# Shaping an antibody interface against a zinc-finger domain protein

The target is a transcription factor zinc-finger domain-containing protein: MKVLYKANDKLQFELEGSGQKEIFKELALIQEIFGEAKCGMCGSTNIKFVVRNVDGNDYYELRCSDCGAILAFGQHKKGGTLFPKRKDDNGNYLPHSGWHKWTKDKE

The starting binder is an antibody Fv, with heavy-chain and light-chain variable domains: VH: EVQLVQSGAEVKKPGSSVKVSCKASGGTFSAYAISWVRQAPGQGLEWMGVIFPKTGKANYAQKFQGRVTITADESTSTAYMELSSLRSEDTAVYYCARALKESGNFNLLGYWGQGTLVTVSS VL: NFMLTQPHSVSESPGKTVTISCTRSSGSISKYYVQWYQQRPGSAPTTVIYDDKKRPSGVPDRFSGSIDSSSNSASLTISGLKTEDEADYYCQSEEIYYVDVVFGGGTKLTVL

Structure prediction before any mutation:
């Protein structure tokens, strides 16, 4: 089974799986990473993907090109798939859907 | 040259609302965040909120959430701050300020309006 | 959230150097940019230092900013003091997860 999924005006994915459950799982993963439509801070749709390497570690984030706010991604311990960081270290939901102000270390 | 010109001083009664305007000139209005900062007599600066004119999205300090509304009109290059349920402690000079940079640190308040005195008295 | 603590007042003679401190109560001051604003009596604030140590056009180089990570503080230094430097000075910083912008309490500089 092949599914063509258009995530936005710029990104299109071809998914291939043996059944509908497998395709559904792949769509859910794509949407979790690539489904962010707007900056949570300023509402802009001008979002870019950024990978920063700091001391040999890769940090995955979305950056708003209009206000500079950032949505950081964590990695699941098992499998290493990316997820948007929506919660603080205490498990509480962050404001602005996890988008945060710019800092010096992200220049 | 960037200039921010605010509306004139106002005298208000407790329980009423005030709406202060801030007309920007110089540069592209929609590209820069506009913040509102107030200063009570003899006191320091207090941040109230910010608007991103391109999208019309505003963010407010928790202290003012529910009482303040910040808006922008791109066609007139004017930002507005409305504060409701006024009390005597809301007596202050209200400033608008434009971010220095289009992107990055939008909290860098590079250009300031002249201020608008709002006096709340019975 | 955090607080920025400044001395209430400082004074110094014309031609001398003064330093105004800005101490952050929690979180690292070196992680975020610090701005400094000057406010003369009856006037709106103006920016004298941004991004820790940069000067806007028209601000003389006798104004400088610095960061001290060990004391978790920022400093505004004004050398060659002039009577026109007499004003209130505010530092400003931020916290990344909350929209709130934090100003220091302000420092009144008197030039005697």
């Amino acid at each position: 089974m092949k599914v063509l999924y258009k995530a936005n005006d710029k990104l299109q994915f071809e998914l291939e799986g043996s059944g509908q459950k497998e395709i559904f799982k792949e769509l859910a993963l794509i949407q979790e990473i690539f489904g962010e439509a707007k900056c949570g801070m300023c509402g802009s749709t001008n979002i870019k993907f950024v990978v920063r390497n700091v001391d040999g570690n890769d940090y995955y984030e979305l950056r708003c090109s209009d206000c500079g706010a950032i949505l950081a991604f964590g990695q699941h311990k098992k499998g290493g798939t990316l997820f948007p960081k929506r919660k603080d270290d205490n498990g509480n939901y962050l404001p602005h859907s996890g988008w945060h102000k710019w800092t010096k270390d992200k220049e | 040259e960037v200039q921010l010109v605010q509306s004139g001083a106002e005298v208000k009664k407790p329980g009423s609302s005030v709406k202060v305007s801030c007309k920007a000139s110089g540069g592209t209005f929609s590209a820069y965040a506009i913040s509102w900062v107030r200063q009570a007599p003899g006191q320091g600066l207090e941040w109230m909120g910010v608007i991103f004119p391109k999208t019309g999205k505003a963010n407010y300090a928790q202290k003012f959430q529910g009482r303040v509304t910040i808006t922008a009109d791109e066609s007139t290059s004017t930002a507005y701050m409305e504060l409701s349920s006024l009390r005597s402690e809301d007596t202050a000079v209200y400033y608008c300020a434009r971010a220095l940079k289009e992107s990055g640190n939008f909290n860098l308040l590079g250009y300031w309006g002249q201020g608008t005195l709002v006096t709340v008295s019975s | 959230n955090f607080m920025l603590t400044q001395p209430h007042s400082v004074s110094e003679s014309p031609g001398k150097t003064v330093t105004i401190s800005c101490t952050r109560s929690s979180g690292s001051i070196s992680k975020y940019y610090v701005q400094w604003y000057q406010q003369r009596p009856g006037s709106a604030p103006t920016t004298v230092i941004y991004d820790d140590k940069k000067r806007p056009s028209g601000v003389p180089d006798r104004f400088s900013g610095s960061i001290d990570s060990s004391s978790n503080s920022a400093s505004l230094t004004i050398s060659g003091l002039k009577t026109e430097d007499e004003a209130d000075y505010y530092c400003q910083s931020e916290e990344i997860y909350y929209v709130d912008v934090v100003f220091g309490g302000g420092t009144k500089l008197t030039v005697l």

Residues are numbered sequentially along each chain shown, not by an antibody scheme. All structures and binding outcomes here are computed rather than measured.

The site consists mostly of two patches of target loops. One includes Met41, Cys42, Asp66 and Cys67, and faces the antibody's CDR-H2 and CDR-H3 loops. The other runs from Leu94 to Glu107, at the C-terminal end of the target sequence, and lies mainly against the light chain.

Each variant makes one substitution in the incumbent, the best design so far, and is compared with it.

## Target loops around Cys42, Lys104 and Asp66

Could heavy-chain Lys57→Leu boost the binder's affinity for the target?

Result: No, predicted binding stays about level, and the incumbent stands. In CDR-H2, Lys57 rests against target Met41 and Cys42. Leucine keeps only the Cys42 contact, while light-chain Val99 picks up contact with Met41. The loss and the gain may offset each other.

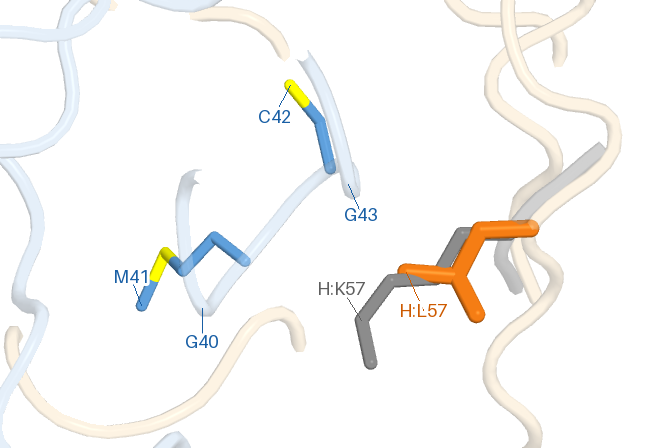
Heavy-chain Lys57→Leu, with the old side chain in gray, the new one in orange, and target Gly40, Met41, Cys42 and Gly43 in blue. Each close-up shows one of several predicted models, with close polar atoms joined by dashes; the description keeps to bonds found in a majority of the models.

Does light-chain Lys31→Trp raise binding?

Result: It doesn't; predicted binding falls sharply, and lysine stays. In CDR-L1, Lys31 forms a backbone-to-backbone hydrogen bond with target Lys104. The tryptophan variant cannot be placed reliably on the target, so its contacts are unknown. Tryptophan has the same backbone groups, but its bulky rings may prevent the close approach that this bond needs.

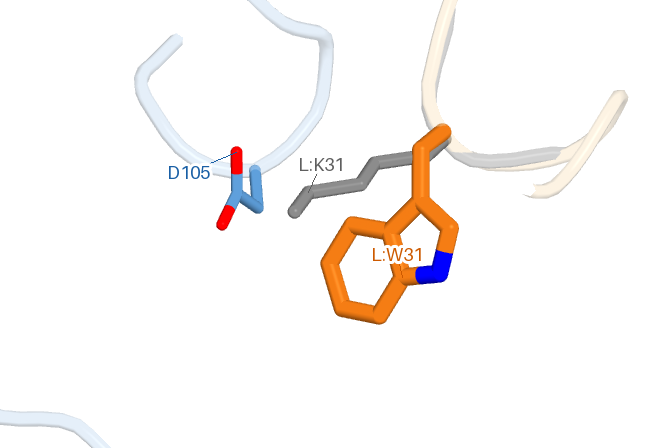
Light-chain Lys31→Trp, overlaid on the earlier design's pose, near target Asp105.

What is the expected binding outcome of heavy-chain Lys54→Asn?

Result: Probably diminished binding, so the substitution is dropped. Lys54, in CDR-H2, lies against target Asp66 and forms a salt bridge with it. The variant's modelled position is too uncertain to read contacts from. Asparagine is shorter and uncharged, however, so losing the charge pair is a plausible cause.

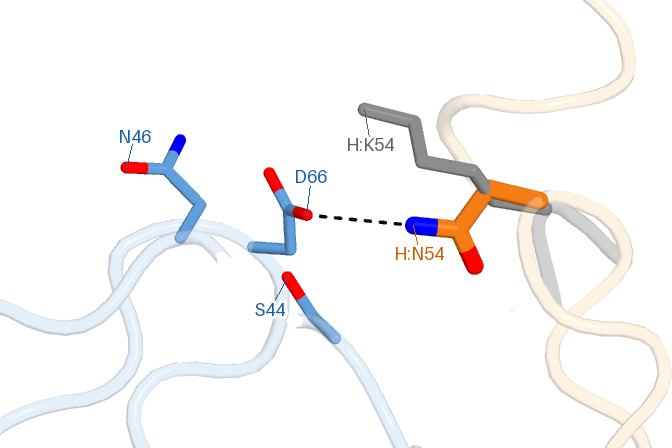
Heavy-chain Lys54→Asn with target Ser44, Asn46 and Asp66.

## Around target His96 and Lys101

Does light-chain Val99→Gly reduce how well the binder holds onto the target?

Result: No, the predicted hold becomes firmer, and this variant becomes the incumbent. Val99, in CDR-L3, only grazes target His96 and Lys101, and glycine is similarly marginal against Met41 and Lys101.

The clearer changes involve its neighbors. Light-chain Ile96 now packs against target Lys101, and the backbone hydrogen bond of light-chain Tyr98 switches from target Lys101 to His96. Replacing a branched residue with flexible glycine may let the loop settle into a better fit.

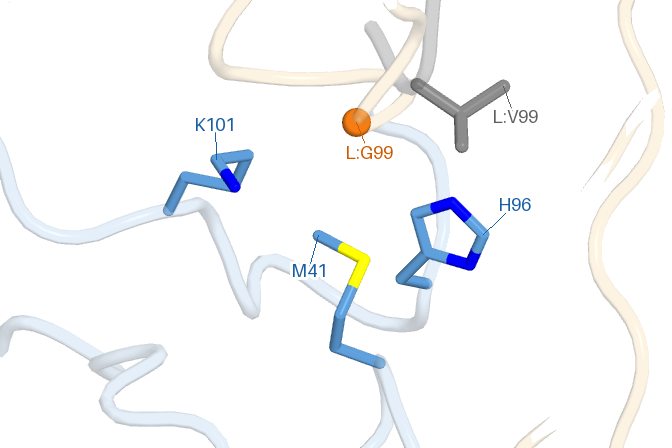
Light-chain Val99→Gly with target Met41, His96 and Lys101.

Can the light-chain Glu94→Asp variant out-bind the incumbent?

Result: No, it roughly ties in predicted binding, and glutamate stays. At this CDR-L3 position, either acid lies against target Lys101 and forms a salt bridge with it. Aspartate is one methylene shorter, a difference the flexible lysine can apparently accommodate.

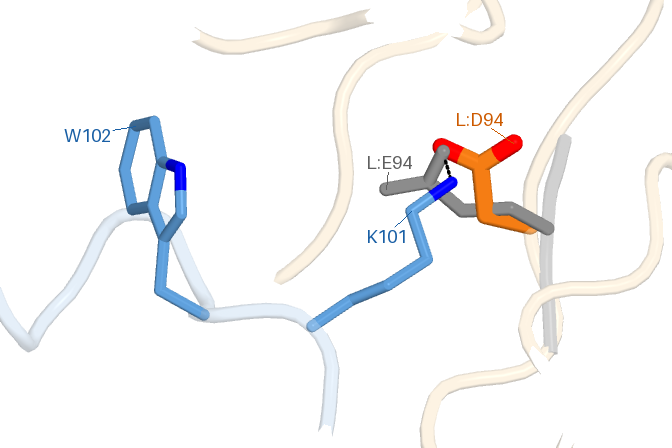
Light-chain Glu94→Asp with target Lys101 and Trp102.

Could heavy-chain Asn59→Glu boost affinity for the target?

Result: No, it is predicted to reduce binding, and asparagine is retained. Asn59, in CDR-H2, hydrogen-bonds to the backbone of target Met41 and rests against His96. Glutamate keeps the His96 contact and adds a hydrogen bond there, but gives up the bond to Met41. Light-chain Tyr98 also loses its backbone bond to His96.

Gains elsewhere do not compensate: heavy-chain Phe52 reaches target Cys67, and heavy-chain Lys57 bonds to the backbones of target Gly40 and Met41. An amide can donate a hydrogen bond where a carboxylate cannot, which may be why asparagine suits this spot better.

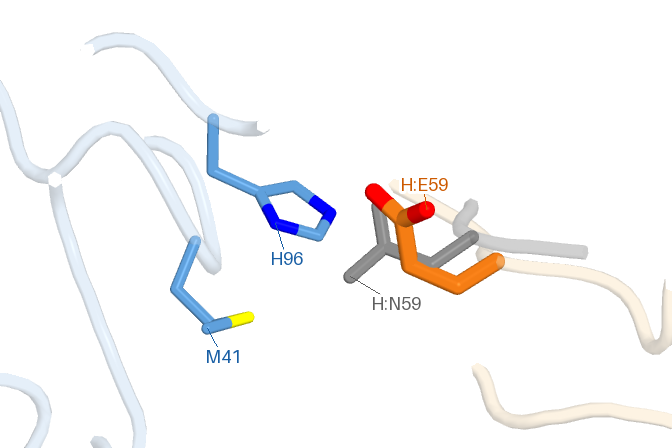
Heavy-chain Asn59→Glu with target Met41 and His96.

## The heavy-chain side of the site

Does heavy-chain Glu102→Lys raise binding?

Result: It does in the prediction, and Lys102 joins light-chain Gly99 in the incumbent. In CDR-H3, Glu102 makes only glancing contact with target Asp66, and lysine merely brushes Asp66 and Cys67. No new salt bridge appears, so direct contacts do not explain the gain. One possibility is longer-range electrostatics, with repulsion from Asp66 giving way to attraction.

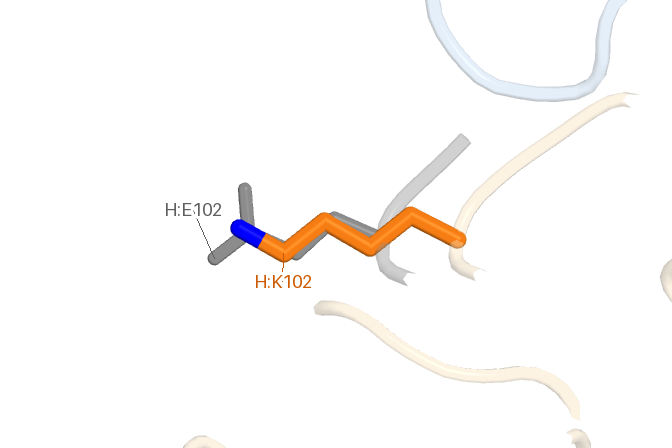
Heavy-chain Glu102→Lys, with no target residue near enough to be drawn.

What is the expected binding outcome of heavy-chain Lys57→Tyr?

Result: Probably diminished binding, so lysine remains. In the current incumbent, this CDR-H2 residue hydrogen-bonds to the backbone of target Gly40, besides touching Met41 and Cys42. Tyrosine lies against Cys42 and Gly43 and lacks the bond, while light-chain Ile96 gains contact with target His100.

Leucine also gave up Met41 without an evident penalty, but in a design that had no Gly40 bond to lose. The cost here may therefore come from losing that bond or from accommodating the ring.

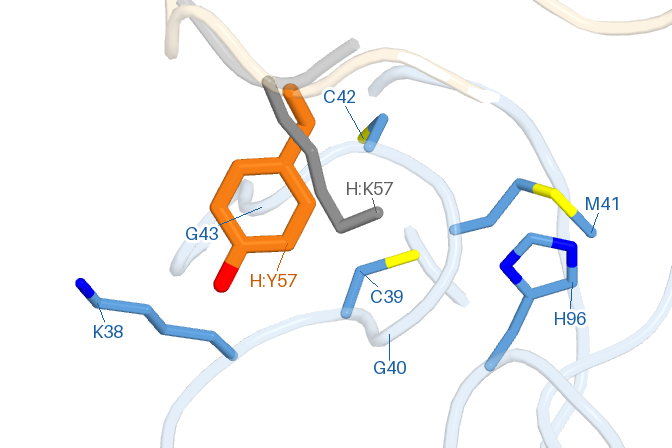
Heavy-chain Lys57→Tyr with target Lys38 through Gly43 and His96.

## Light-chain loops along the target's C-terminal stretch

Does light-chain Tyr32→Leu loosen the binder's hold on the target?

Result: No, the modelled hold becomes firmer, and Leu32 is carried forward. Both side chains pack against target Thr103 from CDR-L1. Light-chain Ile96 gains contact with target His100, while packing is lost between heavy-chain Thr55 and target Cys42, heavy-chain Ser103 and target Cys67, and light-chain Tyr33 and target Glu107.

The smaller leucine may fit more comfortably beside Thr103, but these mixed changes offer no clear explanation. The His100 contact also appears in the unfavorable Tyr57 variant, so it does not guarantee a gain.

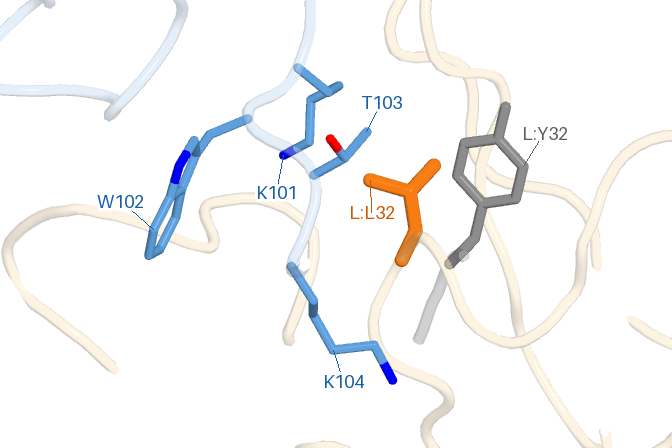
Light-chain Tyr32→Leu with target Lys101, Trp102, Thr103 and Lys104.

Can light-chain Glu94→Asp, made in this newer background, out-bind the incumbent?

Result: No, the prediction is again about a tie, and Glu94 stays. Aspartate preserves the salt bridge to target Lys101 and adds packing against it, while heavy-chain Lys54 loses its packing against target Asp66. Both comparisons suggest that the acid's length matters little here.

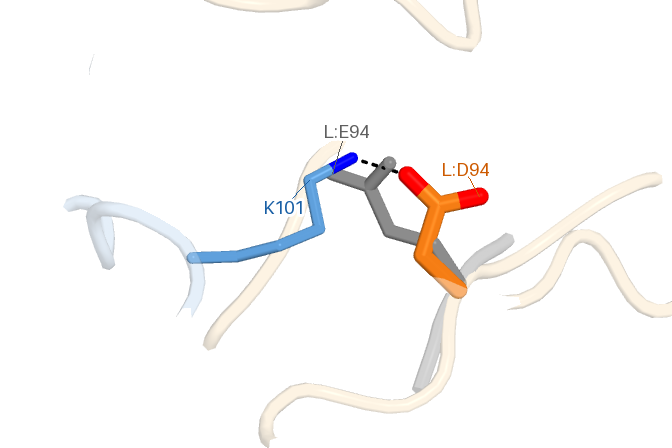
Light-chain Glu94→Asp with target Lys101.

Could light-chain Tyr98→Asn boost the binder's affinity?

Result: No, binding is expected to stay level, and the incumbent is unchanged. In CDR-L3, both residues touch target Pro95 and hydrogen-bond to His96 through their own backbone. Neither interaction appears to require an aromatic ring.

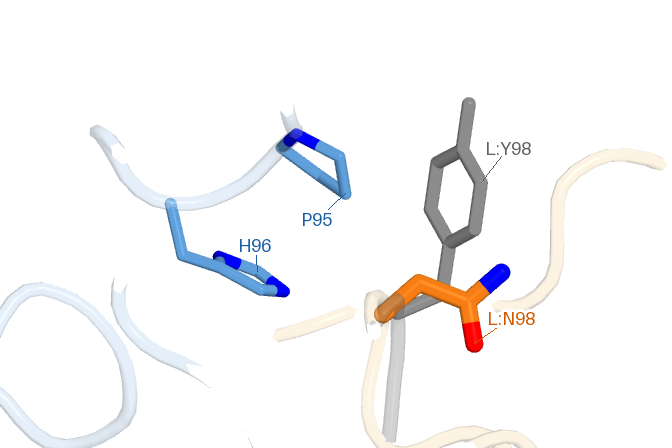
Light-chain Tyr98→Asn with target Pro95 and His96.

Does light-chain Ser30→Gly raise binding?

Result: It doesn't; computed binding is essentially flat, and serine is kept. This CDR-L1 position bonds to target Lys104 through its backbone, which glycine also does. Light-chain Tyr33 loses its hydrogen bond to target Glu107, suggesting that this bond to the terminal residue contributes little.

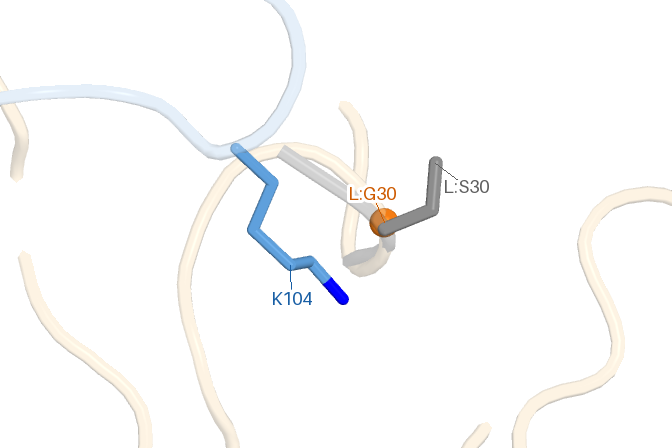
Light-chain Ser30→Gly with target Lys104.

What is the expected binding outcome of light-chain Tyr98→Phe?

Result: Probably unchanged binding, so tyrosine stays. Removing the hydroxyl preserves both the packing against target Pro95 and the backbone bond to His96. Together with the asparagine variant, this points to a position that tolerates quite different side chains.

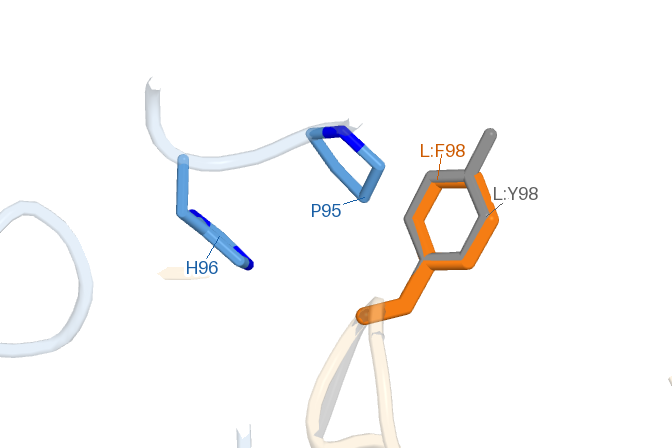
Light-chain Tyr98→Phe with target Pro95 and His96.

Does light-chain Tyr97→Leu reduce how well the binder holds on?

Result: No, the predicted hold is about the same, and the substitution is not adopted. Tyr97, in CDR-L3, lies across target Leu94, Pro95 and His100. Leucine keeps Leu94 and Pro95 but loses His100, and heavy-chain Lys54 no longer packs against target Asp66. Covering the nonpolar Leu94 and Pro95 surface may be enough at this position.

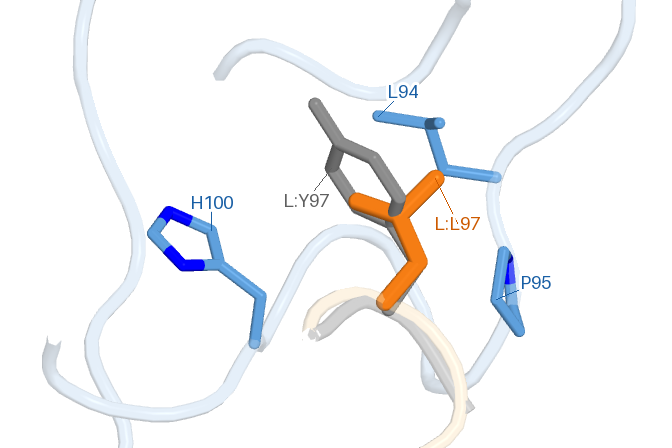
Light-chain Tyr97→Leu with target Leu94, Pro95 and His100.

## The whole interface

The best design overall combines light-chain Val99→Gly, heavy-chain Glu102→Lys and light-chain Tyr32→Leu. It is predicted to bind far better than the starting antibody, and its interface is modelled with confidence.

Its sequence is: VH: EVQLVQSGAEVKKPGSSVKVSCKASGGTFSAYAISWVRQAPGQGLEWMGVIFPKTGKANYAQKFQGRVTITADESTSTAYMELSSLRSEDTAVYYCARALKKSGNFNLLGYWGQGTLVTVSS VL: NFMLTQPHSVSESPGKTVTISCTRSSGSISKLYVQWYQQRPGSAPTTVIYDDKKRPSGVPDRFSGSIDSSSNSASLTISGLKTEDEADYYCQSEEIYYGDVVFGGGTKLTVL

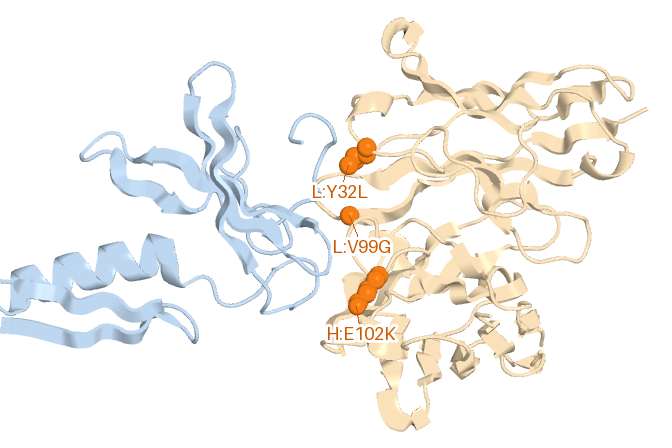
The final complex, with the target in pale blue, the binder in pale orange, and side chains that differ from the start as orange spheres.

On the heavy chain, the predictions favor positive charge near target Asp66, from Lys54 in a salt bridge and Lys102 farther off. They also favor hydrogen-bond donors, Lys57 and Asn59, facing the backbone of target Gly40 and Met41. Heavy-chain Phe52 and Phe106 supply aromatic packing and Thr55 another bond to the target backbone, though no variant tests them.

On the light chain, the favored design has glycine at 99, leucine at 32, and acids facing the target's lysines: either acid at 94 for Lys101, and the untested Asp52 for Lys104. Light-chain positions 30, 31, 96 and 98 hold the target through their backbones. Position 97 accepts tyrosine or leucine, and positions 30 and 98 tolerate the substitutions tried.

The predictions argue against bulky rings such as tryptophan at light-chain 31 or tyrosine at heavy-chain 57, a short neutral amide at heavy-chain 54, and glutamate at heavy-chain 59 or 102.